# Editing a minibinder against pyridoxamine 5'-phosphate oxidase

The surface covered by the binder on Prauserella pyridoxamine 5'-phosphate oxidase comprised one face of a helix and the neighboring strands and loops, where nonpolar side chains lay among charged ones. All structures and binding outcomes described here were computed, not measured.

Target sequence: MSDADIRRIDELSTSAALRLLGTVSFGRVAFTLHALPAIRPATHVLDEGDVIIRSHSGSELNSAVGQIVAYEAGVISPEDHLGWSVSVTGKAELVSGSAAERCELLLRPWSGLRPGALIRIPPEFVSGYALRNGTP

Starting binder sequence: SREALARRREALIQELVELGVRRDPEYSRRFLDAFIRGEDADDEDDLAEAIALLEEIRDEVRRAQ

The 65-residue binder met this surface through its first two helices and the loop between them. Each variant carried one edit and was compared with the incumbent, the best design up to that point.

## 1. E39H

Predicted affinity following E39H turned out higher. In binder helix 2, glutamate had touched target A16 and formed a salt bridge with target R19. Histidine kept the A16 contact and hydrogen-bonded to that residue's backbone and to target S15. Meanwhile, binder E10 took over the bridge to R19, and binder R9 no longer lay near that like charge. Either the new bonds or the better charge arrangement could have helped. The variant became the incumbent.

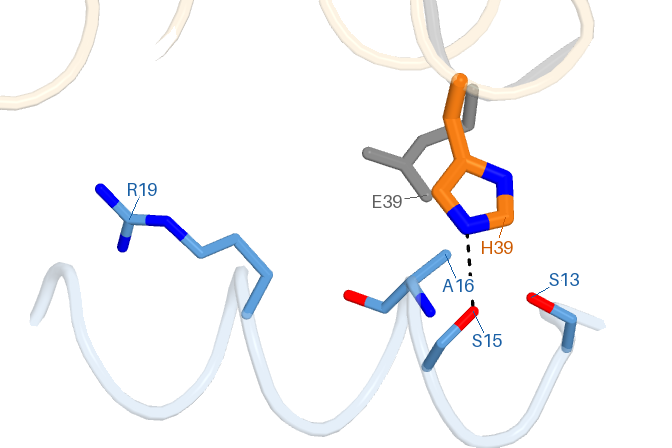
E39H near target S15, A16 and R19, with the old side chain gray, the new one orange and target residues blue. The close-ups each come from a single predicted structure, whose polar contacts are dashed; only those that persist from model to model count as bonds in the text.

## 2. R22Q

R22Q made what was likely a better binder than the incumbent. Arginine, in the binder's connecting loop, had rested against target V75. Glutamine instead lay against target T23 and hydrogen-bonded to its backbone, suggesting that a shorter, neutral amide suited this spot. The edit was carried forward with E39H.

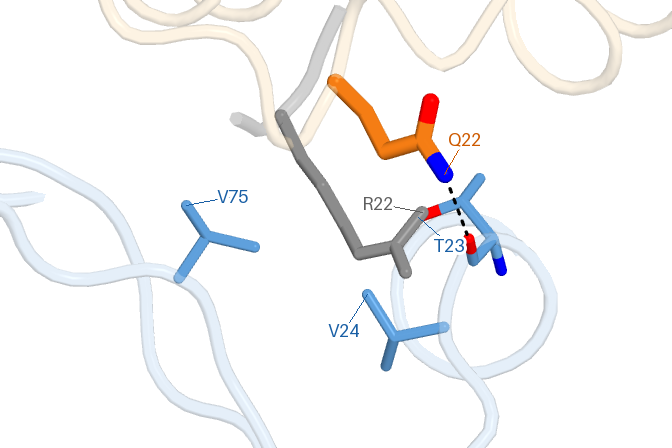
R22Q with target T23, V24 and V75.

## 3. V17K

V17K was a probable severe impairment to binding. Valine in binder helix 1 had sat against target T23, and with lysine the complex could not be modelled reliably. A long, charged side chain was plausibly a poor substitute at a compact contact. Valine stayed.

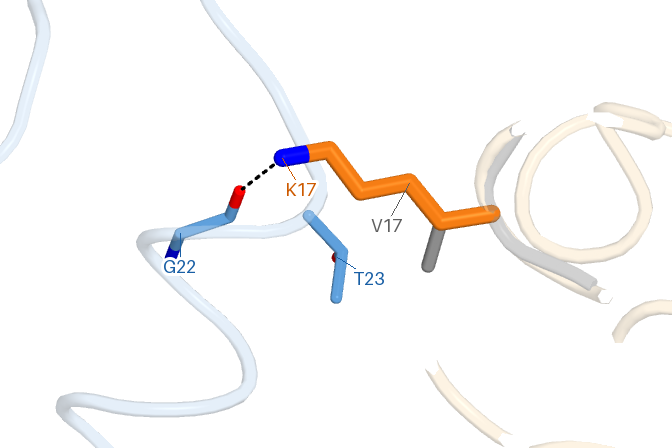
V17K beside target G22 and T23.

## 4. R29F

The predicted grip of the R29F variant loosened greatly. Arginine in binder helix 2 had paired with target D80 and touched L82. Phenylalanine lay against target S77, D80 and L82 but could form no salt bridge, and binder R37 now approached the like charge of target R132. Ring packing apparently could not replace the charge pair, so arginine was retained.

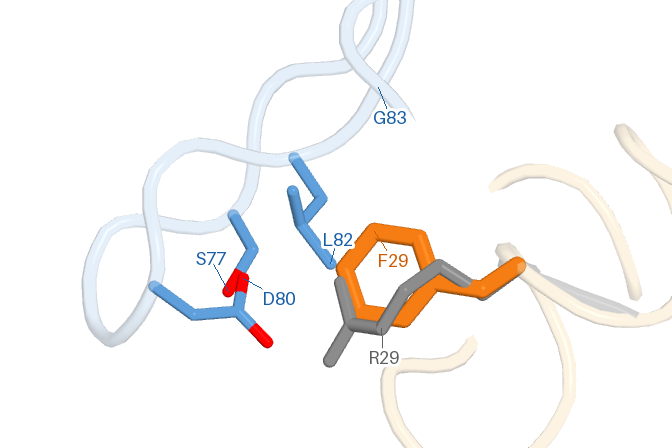
R29F with target S77, D80, L82 and G83.

## 5. L32A

L32A, when placed in the incumbent, shifted predicted binding very unfavorably. Leucine in binder helix 2 had nestled among target L20, G83, W84 and R132. The alanine variant had no dependable placement on the target, perhaps because a methyl group left this largely nonpolar space unfilled.

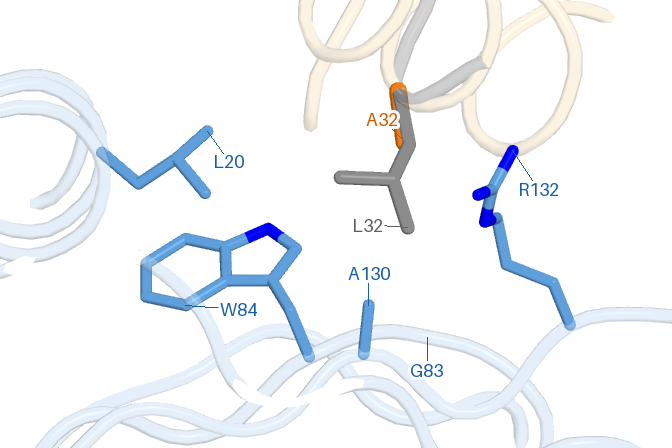
L32A, laid onto the earlier design's pose, among target L20, G83, W84, A130 and R132.

## 6. F35W

Computed affinity following F35W turned out much lower. Phenylalanine in binder helix 2 had covered A16, R19 and L20 on the target helix. With tryptophan, the binding arrangement was uncertain. The larger double ring may not have fitted a space that suited a phenyl group.

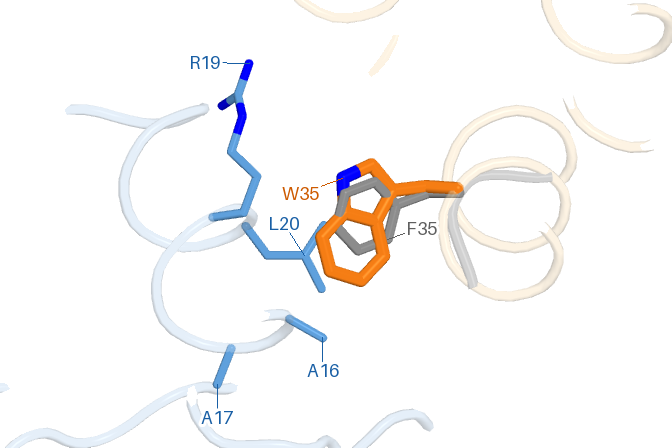
F35W, laid onto the earlier design's pose, beside target A16, A17, R19 and L20.

## 7. F35L

F35L gave what was likely a far poorer binder than the incumbent. Leucine kept the contact with target L20 but lost A16 and R19. New contacts elsewhere, binder I13 with target R19 and binder R23 with target V24 and V75, did not compensate. Taken with tryptophan, this suggested that size and shape mattered here as well as hydrophobicity.

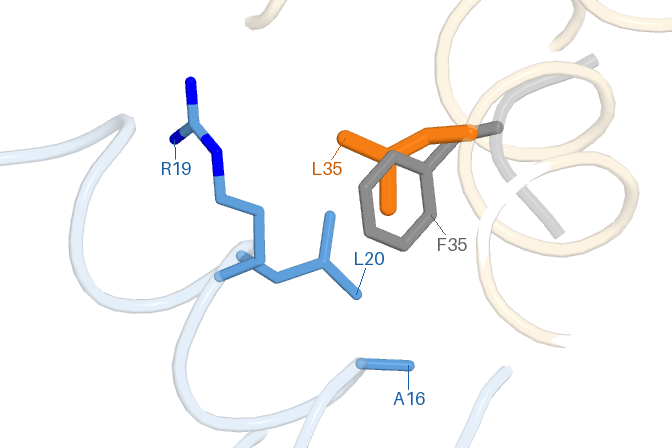
F35L against target A16, R19 and L20.

## 8. I36K

I36K probably impaired binding heavily. Isoleucine in binder helix 2 had leaned on target L12 and R132. Lysine still touched L12 and gained a salt bridge with target D10, but brought its positive charge close to R132. Repulsion and the loss of branched nonpolar bulk seemed to outweigh the new pair.

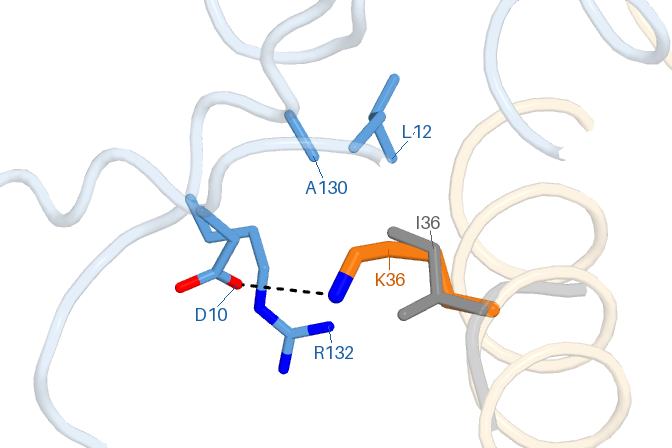
I36K with target D10, L12, A130 and R132.

## 9. H39R

The modelled grip of the H39R variant loosened sharply. Histidine had both touched and hydrogen-bonded to target S15 and A16, whereas the arginine variant could not be docked with confidence. Arginine can also donate hydrogen bonds, but its length and charge may have been ill suited to such close quarters.

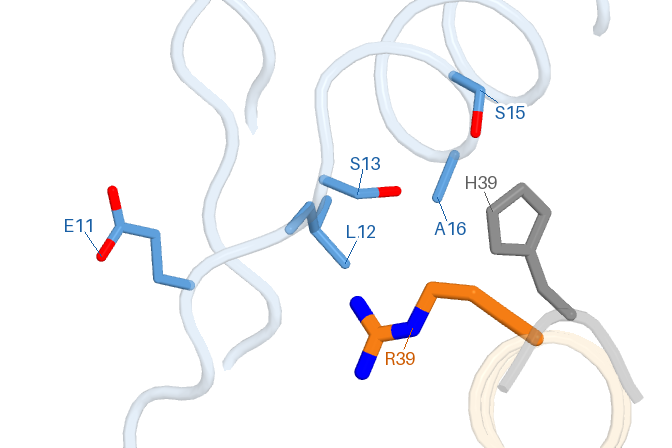
H39R near target E11, L12, S13, S15 and A16.

## 10. F35N

F35N, introduced into the incumbent, moved computed binding far in the unfavorable direction. No trustworthy complex emerged once a small polar amide replaced the ring covering target A16, R19 and L20. Like the other edits here, this pointed to a need for nonpolar surface of phenylalanine's dimensions.

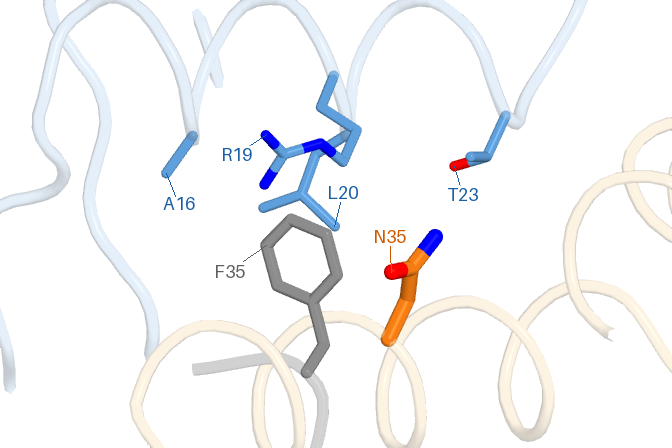
F35N with target A16, R19, L20 and T23.

## 11. E10Q

Predicted affinity following E10Q fell steeply. Glutamate in binder helix 1 had formed a salt bridge with target R19. Glutamine, similar in size but neutral, only grazed that arginine, and binder R9 again lay close to it. The negative charge thus appeared to matter.

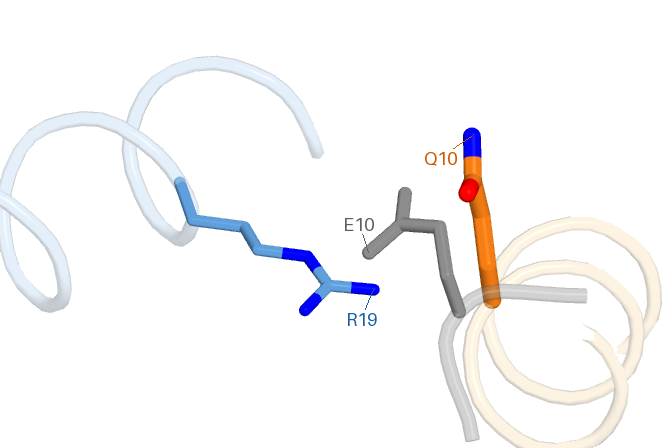
E10Q beside target R19.

## 12. H39M

H39M yielded a likely poorer binder than the incumbent, though the drop was smaller than with arginine. Methionine preserved the packing against target S15 and A16 but made neither hydrogen bond. This supported the inference that histidine contributed well-placed polar atoms as well as bulk.

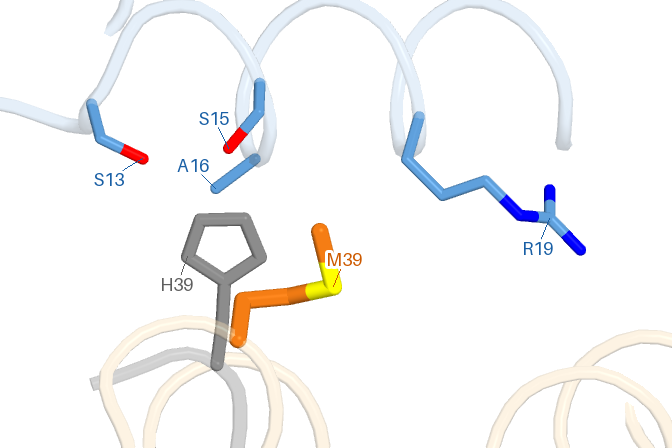
H39M near target S13, S15, A16 and R19.

## 13. I13D

I13D was a probable major setback for binding. Isoleucine in binder helix 1 had only brushed target R19, and although aspartate might have paired with that arginine, the variant's position on the target was unresolved. So light a contact did not explain the loss. Aspartate's low helix propensity was one possible cause.

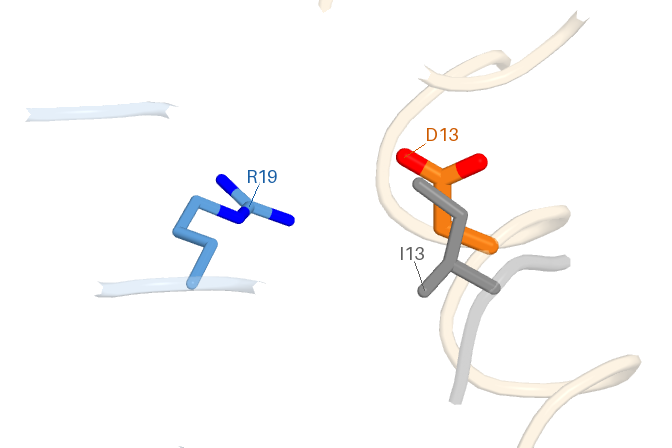
I13D beside target R19.

## 14. E10D

The expected grip of the E10D variant slackened greatly. Aspartate kept the salt bridge with target R19, while binder R23 gained a contact with target V24. As with glutamine, however, binder R9 came near R19. Charge alone was evidently insufficient, and glutamate's extra methylene may have allowed a pairing that kept the two arginines apart.

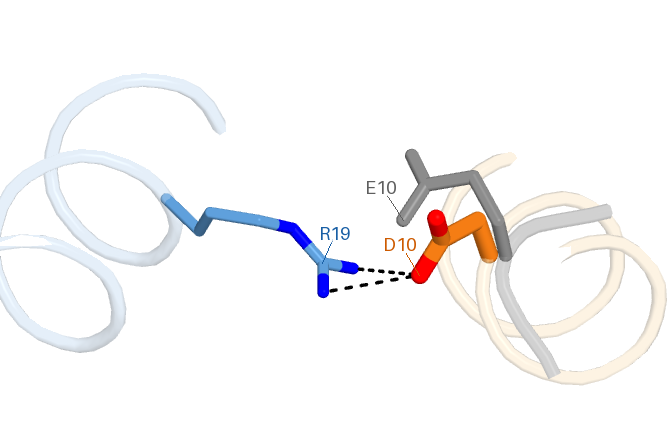
E10D beside target R19.

## 15. L32V

L32V, when placed in the incumbent, weakened predicted binding drastically. Leucine had reached target L20, G83, W84 and R132, but valine, like alanine, left the complex poorly defined. Both are nonpolar and shorter than leucine, so reach was a plausible requirement, and valine is also less favorable in helices.

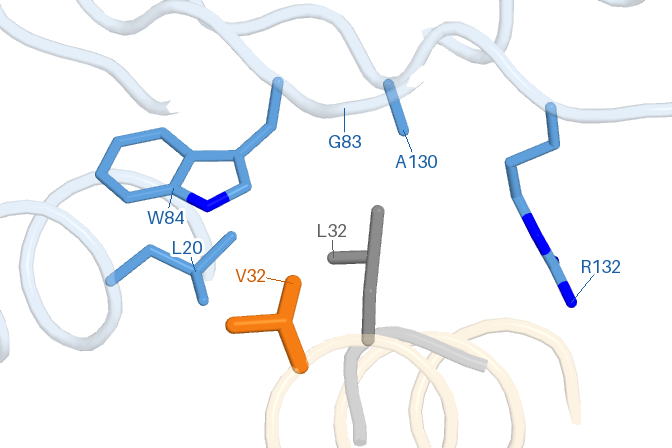
L32V, laid onto the earlier design's pose, among target L20, G83, W84, A130 and R132.

## 16. E10K

Computed affinity following E10K turned out far lower. The edit put a positive charge in place of the glutamate paired with target R19, and no reliable binding arrangement resulted. Attraction had presumably given way to repulsion, so glutamate stayed.

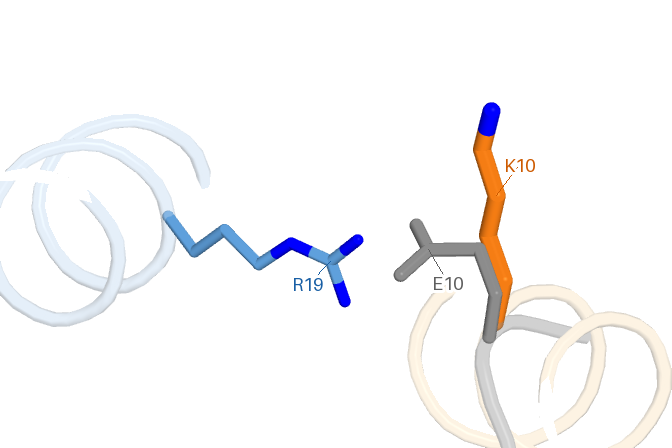
E10K beside target R19.

## What the target wanted from a binder

The best design was E39H+R22Q. It had a confidently modelled interface and was predicted to bind far better than the starting design.

Final binder sequence: SREALARRREALIQELVELGVQRDPEYSRRFLDAFIRGHDADDEDDLAEAIALLEEIRDEVRRAQ

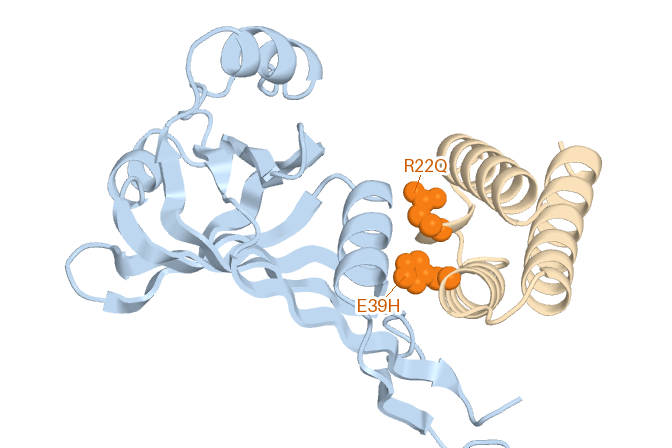
The whole final complex, with the target pale blue, the binder pale orange and the side chains changed from the start as orange spheres.

The predictions favored a closely fitted nonpolar core on binder helix 2: leucine at 32 against target L20 and W84, phenylalanine at 35 across A16, R19 and L20, and isoleucine at 36 against L12 and R132. On helix 1, they favored keeping valine at 17 against target T23, and isoleucine at 13.

Around that core, they favored binder E10 opposite target R19 and binder R29 opposite target D80. Binder D33 also paired with target R132, but was never varied. Both retained edits supplied hydrogen bonds involving the target backbone, from histidine at 39 to A16 and from glutamine at 22 to T23.

The predictions argued against shortening binder L32, resizing F35, putting charges at 13, 17 or 36, losing the charge pair at 29 or the hydrogen bonds at 39, and neutralizing, shortening or reversing the acid at 10. They also suggested keeping the binder's positive charges away from target R19 and R132.